An arginine on a helix of the target, a PadR family transcriptional regulator, stood out in the starting complex, with aromatic rings and an aspartate from an antibody Fv gathered around it. The light chain covered this helix and the adjoining strand, while the heavy chain lay against an acidic loop and the helix after it.

Target sequence: MKQRIKPFLPLSPASLHILLALAAEDLHGYGIMQEIARQSAGQYKIGPGTLYDNLKKLVGQGLVEETASRSATSDPRRRYYRLKALGRGVLVADIKRLTGVLREARTRLRVLKPRRA

Starting Fv: VH: DVQLQESGPSLVKPSQTLSLTCSVTGDSVTSGRWSWIRKFPGNRLEYMGFVSYYGDTYYNPSLKSRISITRDTSKNQYYLDLNSVTTEDTATYYCANNGLAYWGQGTLVTVSA VL: DIVLTQSPATLSVTPGNSVSLSCRASQSIEDHLHWYQQKSHESPRLLIKYAEFSLSGIPSRFSGSGSGTDFTLSINSVETEDFGMYFCQQSDDRPYTFGGGTKLEIK

Predicted structure:
Amino acid sequence: MKQRIKPFLPLSPASLHILLALAAEDLHGYGIMQEIARQSAGQYKIGPGTLYDNLKKLVGQGLVEETASRSATSDPRRRYYRLKALGRGVLVADIKRLTGVLREARTRLRVLKPRRA
Amino acid sequence: DVQLQESGPSLVKPSQTLSLTCSVTGDSVTSGRWSWIRKFPGNRLEYMGFVSYYGDTYYNPSLKSRISITRDTSKNQYYLDLNSVTTEDTATYYCANNGLAYWGQGTLVTVSA
Amino acid sequence: DIVLTQSPATLSVTPGNSVSLSCRASQSIEDHLHWYQQKSHESPRLLIKYAEFSLSGIPSRFSGSGSGTDFTLSINSVETEDFGMYFCQQSDDRPYTFGGGTKLEIK
């Protein structure tokens, strides 16, 4: 498992956000875009072209799969996406890497506090 | 943290509509998905459906002609309506967030003449 | 519908001993299996998502394993607070379904 994950790390920003948007449940493409914007407080707004290019890549890599899910109130032709087990493993590993980066950043920024002359 | 609380009648007569409210604090019903689950006597759990922030609903096919899940964003609440109830709908009803990480306390609804 | 069969229906254990609870799916659900604990007069509590990932705040004595059709919840060194019902739930295909539960009780 761990050796199969290393080739995917670090995730690009687009891949990271797509996997994170899919972490709880399957979403269609528009739902992924909305969830990325919500999770980043609007700081990252992925466009449709970039989204679908990255989804195609993630599906080809076996991290994400397309499902034939239907909503009770929406277009039955919508294509839904969800994480595969490998994709979930990669996401968890990348979050662990980022947790380490954050921990290091907090340490270094704390020592950069302004000095009084 | 997210907190959910069910409210509504504890007794409903057969053929009537069971209507429940879930009040949410610590998160917005316009973010994520919001579910209803029920537990029958004898410890059988049933996933009933959800409403999502982008307007989609999902209903368990066993209930889809009788069930409606809606929301009111101004009150930060979402609702369950179950039409034409019978005694077989007697259960403890729970609201929960998507992913089912946070659940309400549950409310027992008895359907009896 | 995907049927989840939990066994045993009841499991009696002396505190301090370890136990394993089984959940079997009627078809492959990959890792889309989740575990819940429900004590008397309480709401279900999510323990494990996606077969093996513990939620924050869940004691480390709880662990999950398995994939495909066979899944296990393990409790190392059972404590008196662990007694109650345990349910598995699948989210691979709609309708989402729960297992029938395992009652963990003091021996």
């Amino acid at each position: 498992m761990k050796q199969r994950i290393k080739p995917f790390l670090p995730l690009s920003p687009a891949s990271l956000h797509i996997l994170l948007a899919l972490a709880a449940e399957d979403l269609h493409g528009y739902g992924i875009m909305q969830e990325i914007a919500r999770q980043s407080a609007g700081q990252y707004k992925i466009g449709p072209g970039t989204l679908y290019d990255n989804l195609k890549k993630l599906v080809g890599q076996g991290l994400v799969e397309e499902t034939a899910s239907r909503s009770a109130t929406s277009d039955p032709r919508r294509r839904y996406y969800r994480l595969k087990a490998l994709g979930r493993g990669v996401l968890v590993a990348d979050i662990k890497r980022l947790t380490g980066v954050l921990r290091e950043a907090r340490t270094r920024l704390r020592v950069l506090k302004p000095r009084r002359a | 943290d997210v907190q959910l609380q069910e409210s509504g009648p504890s007794l409903v007569k057969p053929s009537q509509t069971l209507s429940l409210t879930c009040s949410v604090t610590g998160d917005s019903v316009t973010s994520g998905r919001w579910s209803w689950i029920r537990k029958f006597p004898g410890n059988r759990l049933e996933y009933m459906g959800f409403v999502s922030y982008y307007g989609d609903t999902y209903y368990n096919p066993s209930l889809k002609s009788r069930i409606s899940i809606t929301r009111d964003t101004s009150k930060n609440q979402y609702y369950l309506d179950l039409n034409s109830v019978t005694t077989e709908d007697t259960a403890t009803y729970y609201c929960a967030n998507n992913g089912l990480a946070y659940w309400g306390q549950g409310t027992l609804v008895t359907v009896s003449a | 519908d995907i049927v989840l069969t939990q066994s045993p229906a009841t499991l009696s254990v002396t505190p301090g001993n370890s136990v394993s609870l089984s959940c079997r799916a009627s078809q492959s659900i990959e890792d889309h299996l989740h575990w819940y604990q429900q004590k008397s007069h309480e709401s279900p509590r999510l323990l494990i998502k996606y077969a093996e990932f513990s939620l924050s705040g869940i004691p480390s004595r709880f662990s999950g394993s398995g994939s495909g059709t066979d899944f296990t919840l393990s409790i190392n060194s059972v404590e008196t607070e662990d007694f109650g019902m345990y349910f598995c739930q699948q989210s691979d295909d709609r309708p989402y379904t729960f297992g029938g539960g395992t009652k963990l009780e003091i021996k």

All structures and outcomes here were computed, with each verdict resting on a predicted interface score and none on an experiment. Antibody residues are marked heavy or light, and numbering is sequential along each chain.

## Heavy Y54D

Heavy Y54, in CDR-H2, rested against target L27, H28 and G31. Replacing it with aspartate was predicted to be harmless, and the starting design remained the baseline. The aspartate hydrogen-bonded to target H28 and formed a salt bridge with R78, perhaps offsetting the missing ring and a lost bond from heavy Y53 to the target G31 backbone.

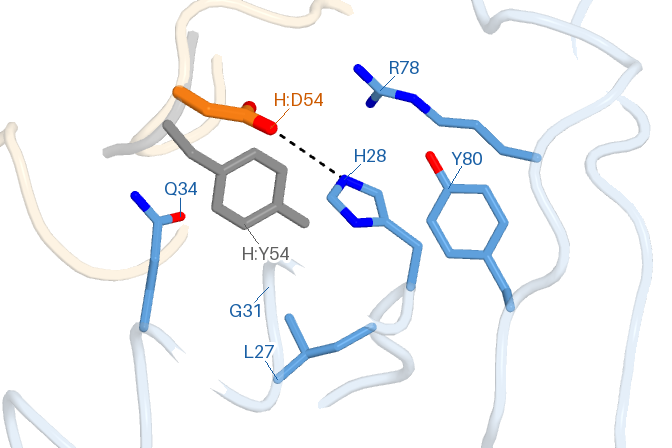
Heavy Y54D, with the old side chain gray, the new one orange, and target residues including H28 and R78 blue. Only one of the repeated predictions is pictured each time, with dashes for its possible hydrogen bonds; the description keeps to bonds found in a majority of the models.

## Light F53H

Light F53, in CDR-L2, lay against target R88 and V92. Histidine there was strongly disfavored by the calculation. No reliable pose emerged, but a smaller, more polar ring plausibly suits the valine and the arginine's aliphatic stem poorly.

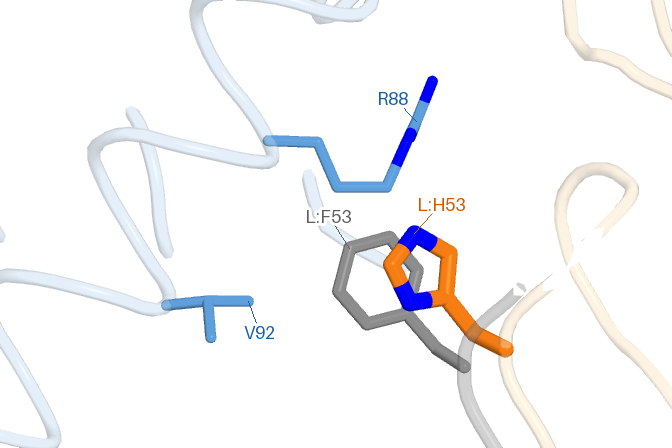
Light F53H with target R88 and V92.

## Heavy Y53L

Heavy Y53 touched target Q34 and hydrogen-bonded to E35 and the G31 backbone. The leucine variant scored about level with the baseline and was not kept. Leucine only grazed target L27, and heavy D56 lost its bond to target Y80, so these contacts appeared dispensable.

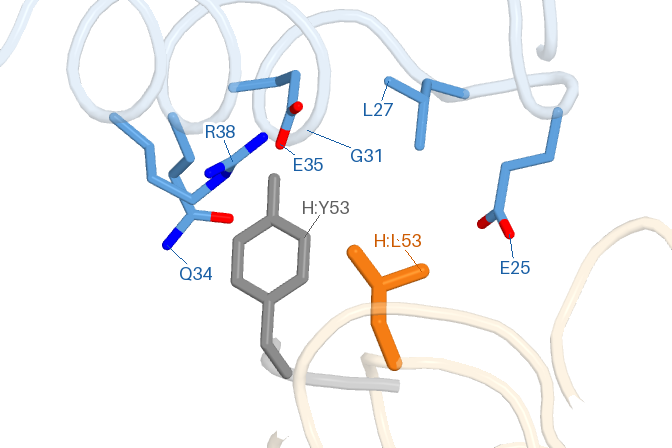
Heavy Y53L with target L27, G31, Q34 and E35.

## Light D31Y

Light D31, in CDR-L1, sat against target A85 and formed a salt bridge with R88. With tyrosine, predicted affinity was much lower. The complex could not be placed with confidence; the lost charge, the added bulk or both may have been responsible.

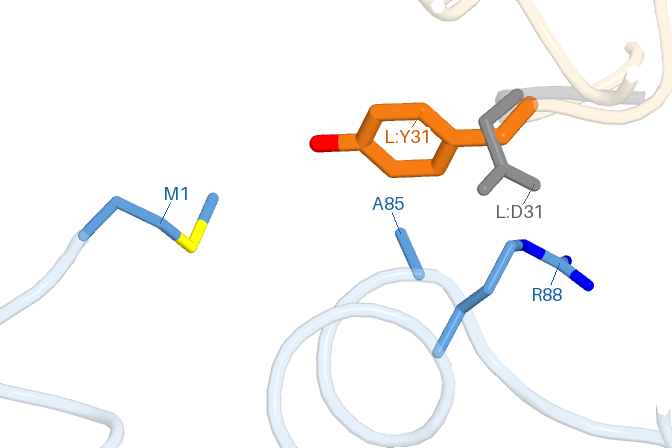
Light D31Y laid onto the earlier design's pose, with target A85 and R88.

## Light Y50W

Light Y50, in CDR-L2, also leaned on target R88. The tryptophan variant was inferior by the score. Its pose was uncertain, so a poor fit of the larger ring beside the arginine is only a guess.

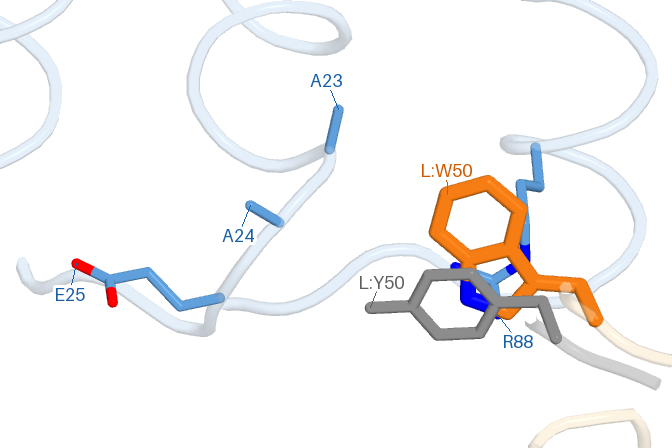
Light Y50W with target A23, A24, E25 and R88.

## Heavy D56I

Heavy D56, in CDR-H2, paired with target R78 and hydrogen-bonded to Y80. Isoleucine was predicted to be very harmful. There was no dependable structure to inspect, though a branched hydrocarbon is probably a poor neighbour for these polar groups.

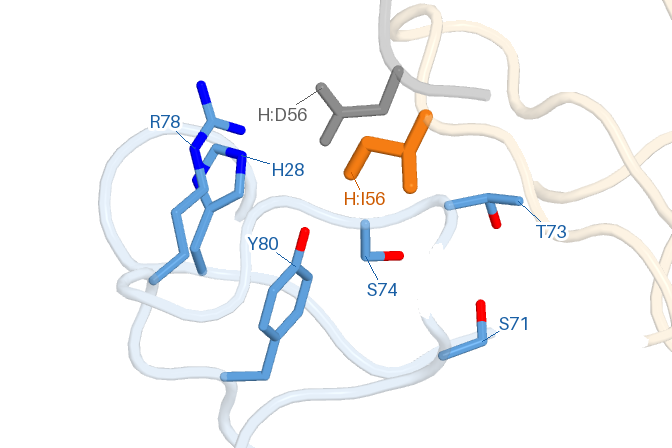
Heavy D56I with target S71, R78 and Y80.

## Light E30I

Light E30, in CDR-L1, bridged to target K84, touched A85 and hydrogen-bonded to its backbone, while lying near the like charge of target E65. The isoleucine variant was far inferior by the score and had no well-defined pose. Any relief of repulsion was apparently outweighed by losing the polar contacts.

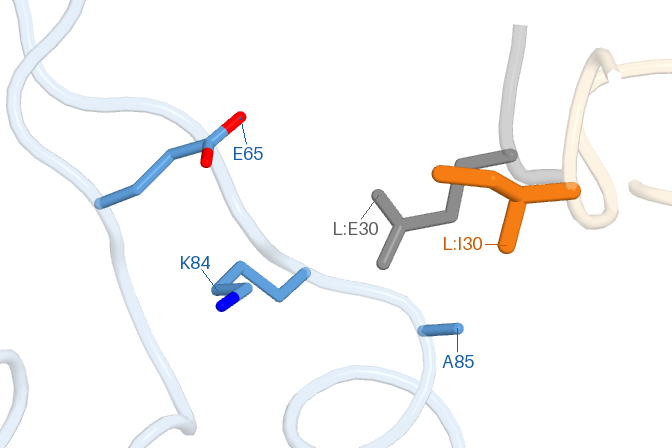
Light E30I with target E65, K84 and A85.

## Light F53Y

This substitution added a hydroxyl to light F53, the ring against target R88 and V92. Predicted affinity was higher, and the variant became the baseline. Tyrosine kept the same partners, while heavy Y53 lost its bond to the target G31 backbone, so the contacts do not explain the gain. Possibly the hydroxyl suited a partly exposed edge while preserving the six-membered ring that histidine lacked.

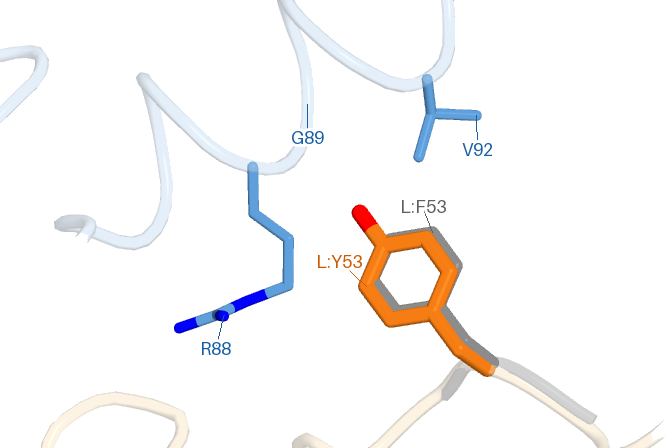
Light F53Y with target R88, G89 and V92.

## Light E30L

Leucine replaced light E30, which still engaged target K84 and A85. The calculation strongly disfavored it and yielded no trustworthy pose. Since leucine and isoleucine fared alike, the missing carboxylate seemed a likelier cause than the position of the branch.

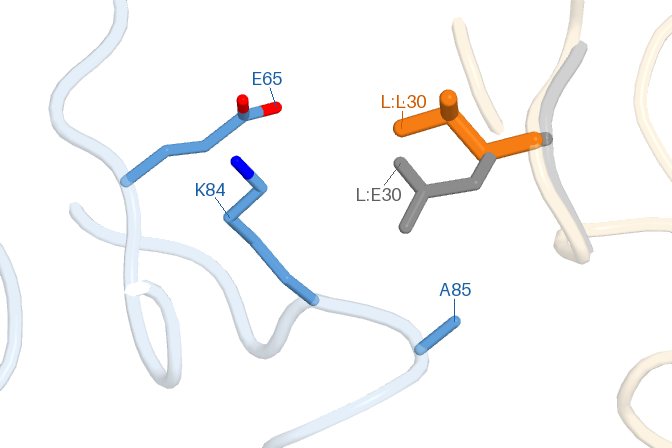
Light E30L with target E65, K84 and A85.

## Light H32R

Light H32, in CDR-L1, simply rested on target R82. Arginine was favored by the calculation and joined light Y53 in the baseline. It retained that contact, formed a salt bridge with target E65 and hydrogen-bonded to the L83 backbone. These additions presumably outweighed the cost of bringing a positive charge near target R82 and R88.

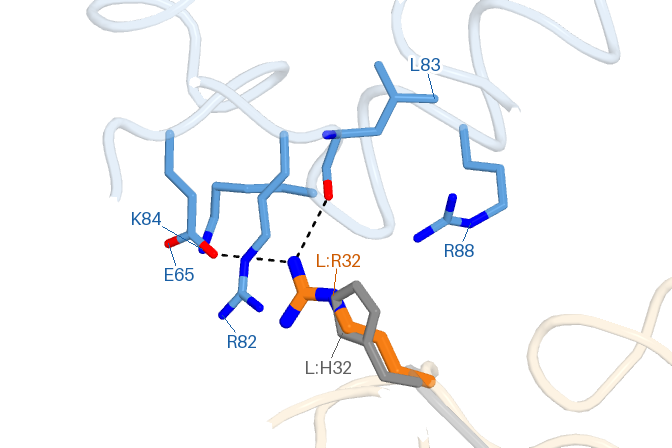
Light H32R with target E65, R82, L83 and R88.

## Light R32V

The new light R32, reaching target E65, R82 and L83, was exchanged for valine. Predicted affinity was far lower. Valine merely brushed target R88 and was probably too short and apolar to replace the arginine's interactions. Heavy R33 and Y53 gained contacts without rescuing the variant, and heavy N98 lost its bond to target E25.

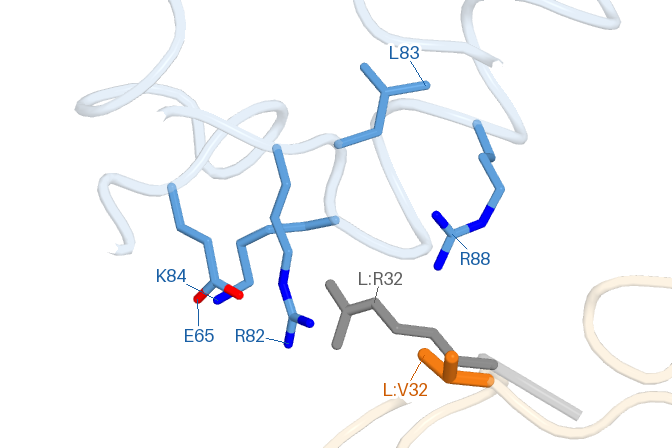
Light R32V with target E65, R82, L83 and R88.

## Heavy D56N

In this baseline, heavy D56 touched target S71 and bonded to Y80 but no longer paired with R78. Asparagine was predicted to be harmless and was not carried forward. It only skimmed target S71 and T73, while heavy R33 lost a salt bridge to target D26 and heavy Y54 lost its packing. Polarity may matter more than charge here, although isoleucine had been tried on a different baseline.

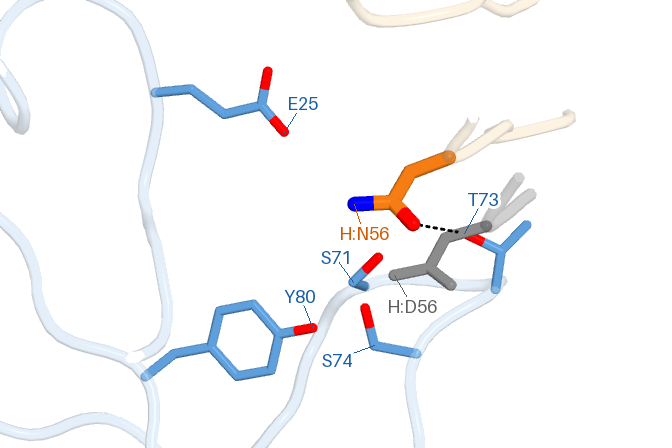
Heavy D56N with target S71, T73 and Y80.

## Light R32E

This substitution reversed the charge of light R32, the partner of target E65, R82 and L83. It was predicted to be severely harmful. Glutamate found a salt bridge with target R88 but gave up the arginine's contacts, and the hydrogen bonds from light E30 to target A85 and heavy N98 to target E25 disappeared. Together with valine, this suggested that reaching target E65 and L83 mattered more than complementing the nearby arginines.

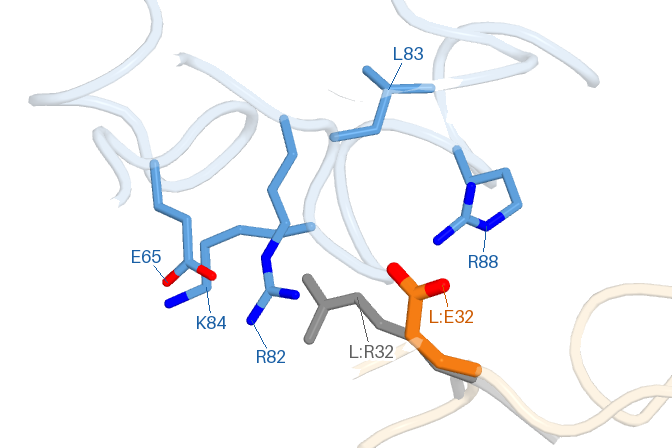
Light R32E with target E65, R82, L83 and R88.

## Heavy N98G

Heavy N98, in CDR-H3, lay against target E25 and hydrogen-bonded to it. Glycine left predicted affinity about unchanged, and the baseline stood. It made no persistent contact, but heavy R33 gained a bond to the target D26 backbone, which may have compensated.

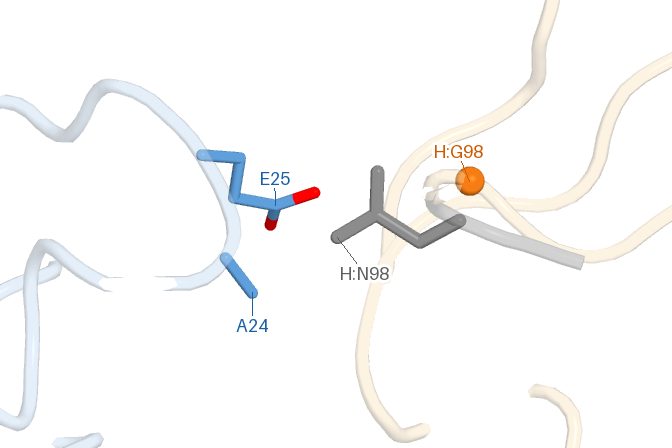
Heavy N98G with target A24 and E25.

## Light E30D

Aspartate shortened light E30, the acid contacting target K84 and A85. The calculation was indifferent, so glutamate stayed. The salt bridge vanished, as did heavy Y54 contacts with target H28 and G31, but aspartate still touched target A85 and bonded to its backbone. That bond, which neither hydrophobic side chain could offer, looked like the important one.

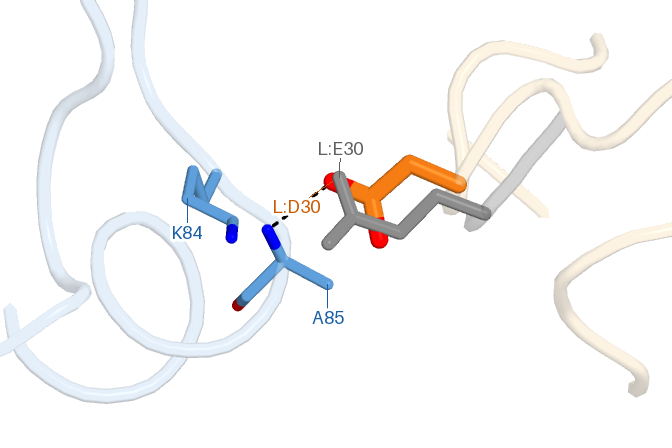
Light E30D with target K84 and A85.

## Heavy Y54Q

Heavy Y54 now lay over target H28 and G31, with hydrogen bonds to Q34 and the G31 backbone. Glutamine was neither superior nor inferior by the score and was not adopted. It made only glancing contact with those residues, suggesting, as aspartate had, that the ring contributed little.

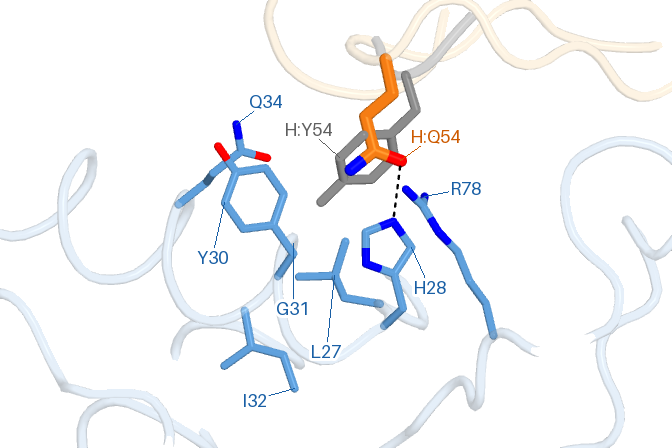
Heavy Y54Q with target H28, G31 and Q34.

## Light D31E

Glutamate lengthened light D31, the acid against target A85 and R88, by a methylene. The variant was disfavored by the calculation. Its own contacts survived, but light E30 lost its salt bridge to target K84 and its bond to the A85 backbone, and heavy D56 lost its bond to target Y80. The extra length probably nudged the neighbouring acid out of position.

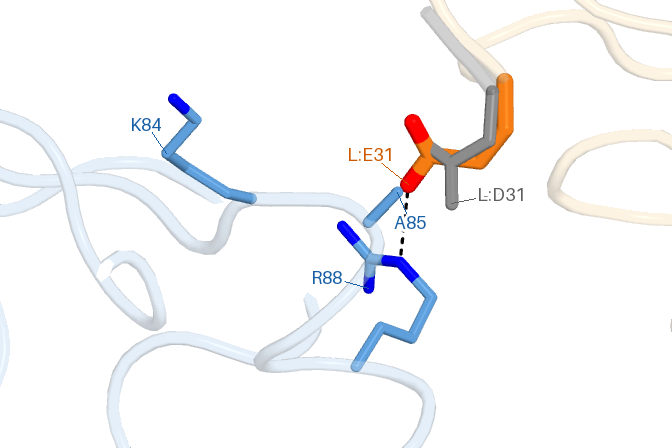
Light D31E with target K84, A85 and R88.

## The resulting design

The best design was light F53Y + H32R. It was far superior to the start by the score, with an interface predicted at moderate confidence.

Final Fv: VH: DVQLQESGPSLVKPSQTLSLTCSVTGDSVTSGRWSWIRKFPGNRLEYMGFVSYYGDTYYNPSLKSRISITRDTSKNQYYLDLNSVTTEDTATYYCANNGLAYWGQGTLVTVSA VL: DIVLTQSPATLSVTPGNSVSLSCRASQSIEDRLHWYQQKSHESPRLLIKYAEYSLSGIPSRFSGSGSGTDFTLSINSVETEDFGMYFCQQSDDRPYTFGGGTKLEIK

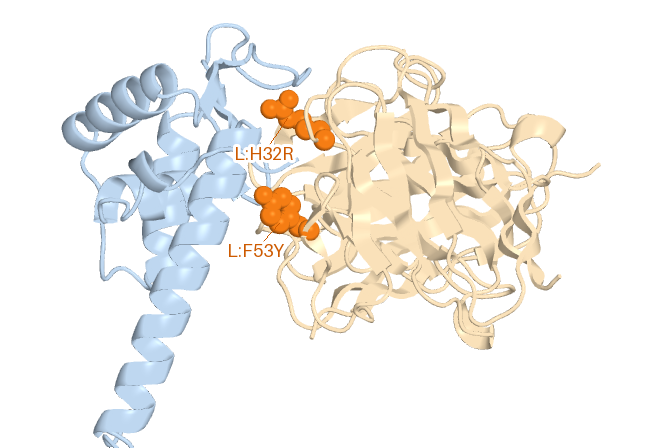
The final complex, with the target pale blue, the binder pale orange and the side chains of light F53Y + H32R as orange spheres.

## What the target wants

The predictions favored an interface carried by CDR-L1 and CDR-L2. They preferred a carboxylate of either length at light 30 for the target A85 backbone, aspartate at light 31 for target R88, and arginine at light 32 for target E65 and the L83 backbone. Against the target's R88 and V92 helix, they favored tyrosine over tryptophan at light 50, and tyrosine followed by phenylalanine at light 53.

Heavy 53, 54 and 98 tolerated smaller side chains without predicted gain, while heavy 56 appeared to need a small polar residue. The calculation argued against aliphatic residues at light 30 or heavy 56, larger residues at light 31, valine or glutamate at light 32, and histidine at light 53.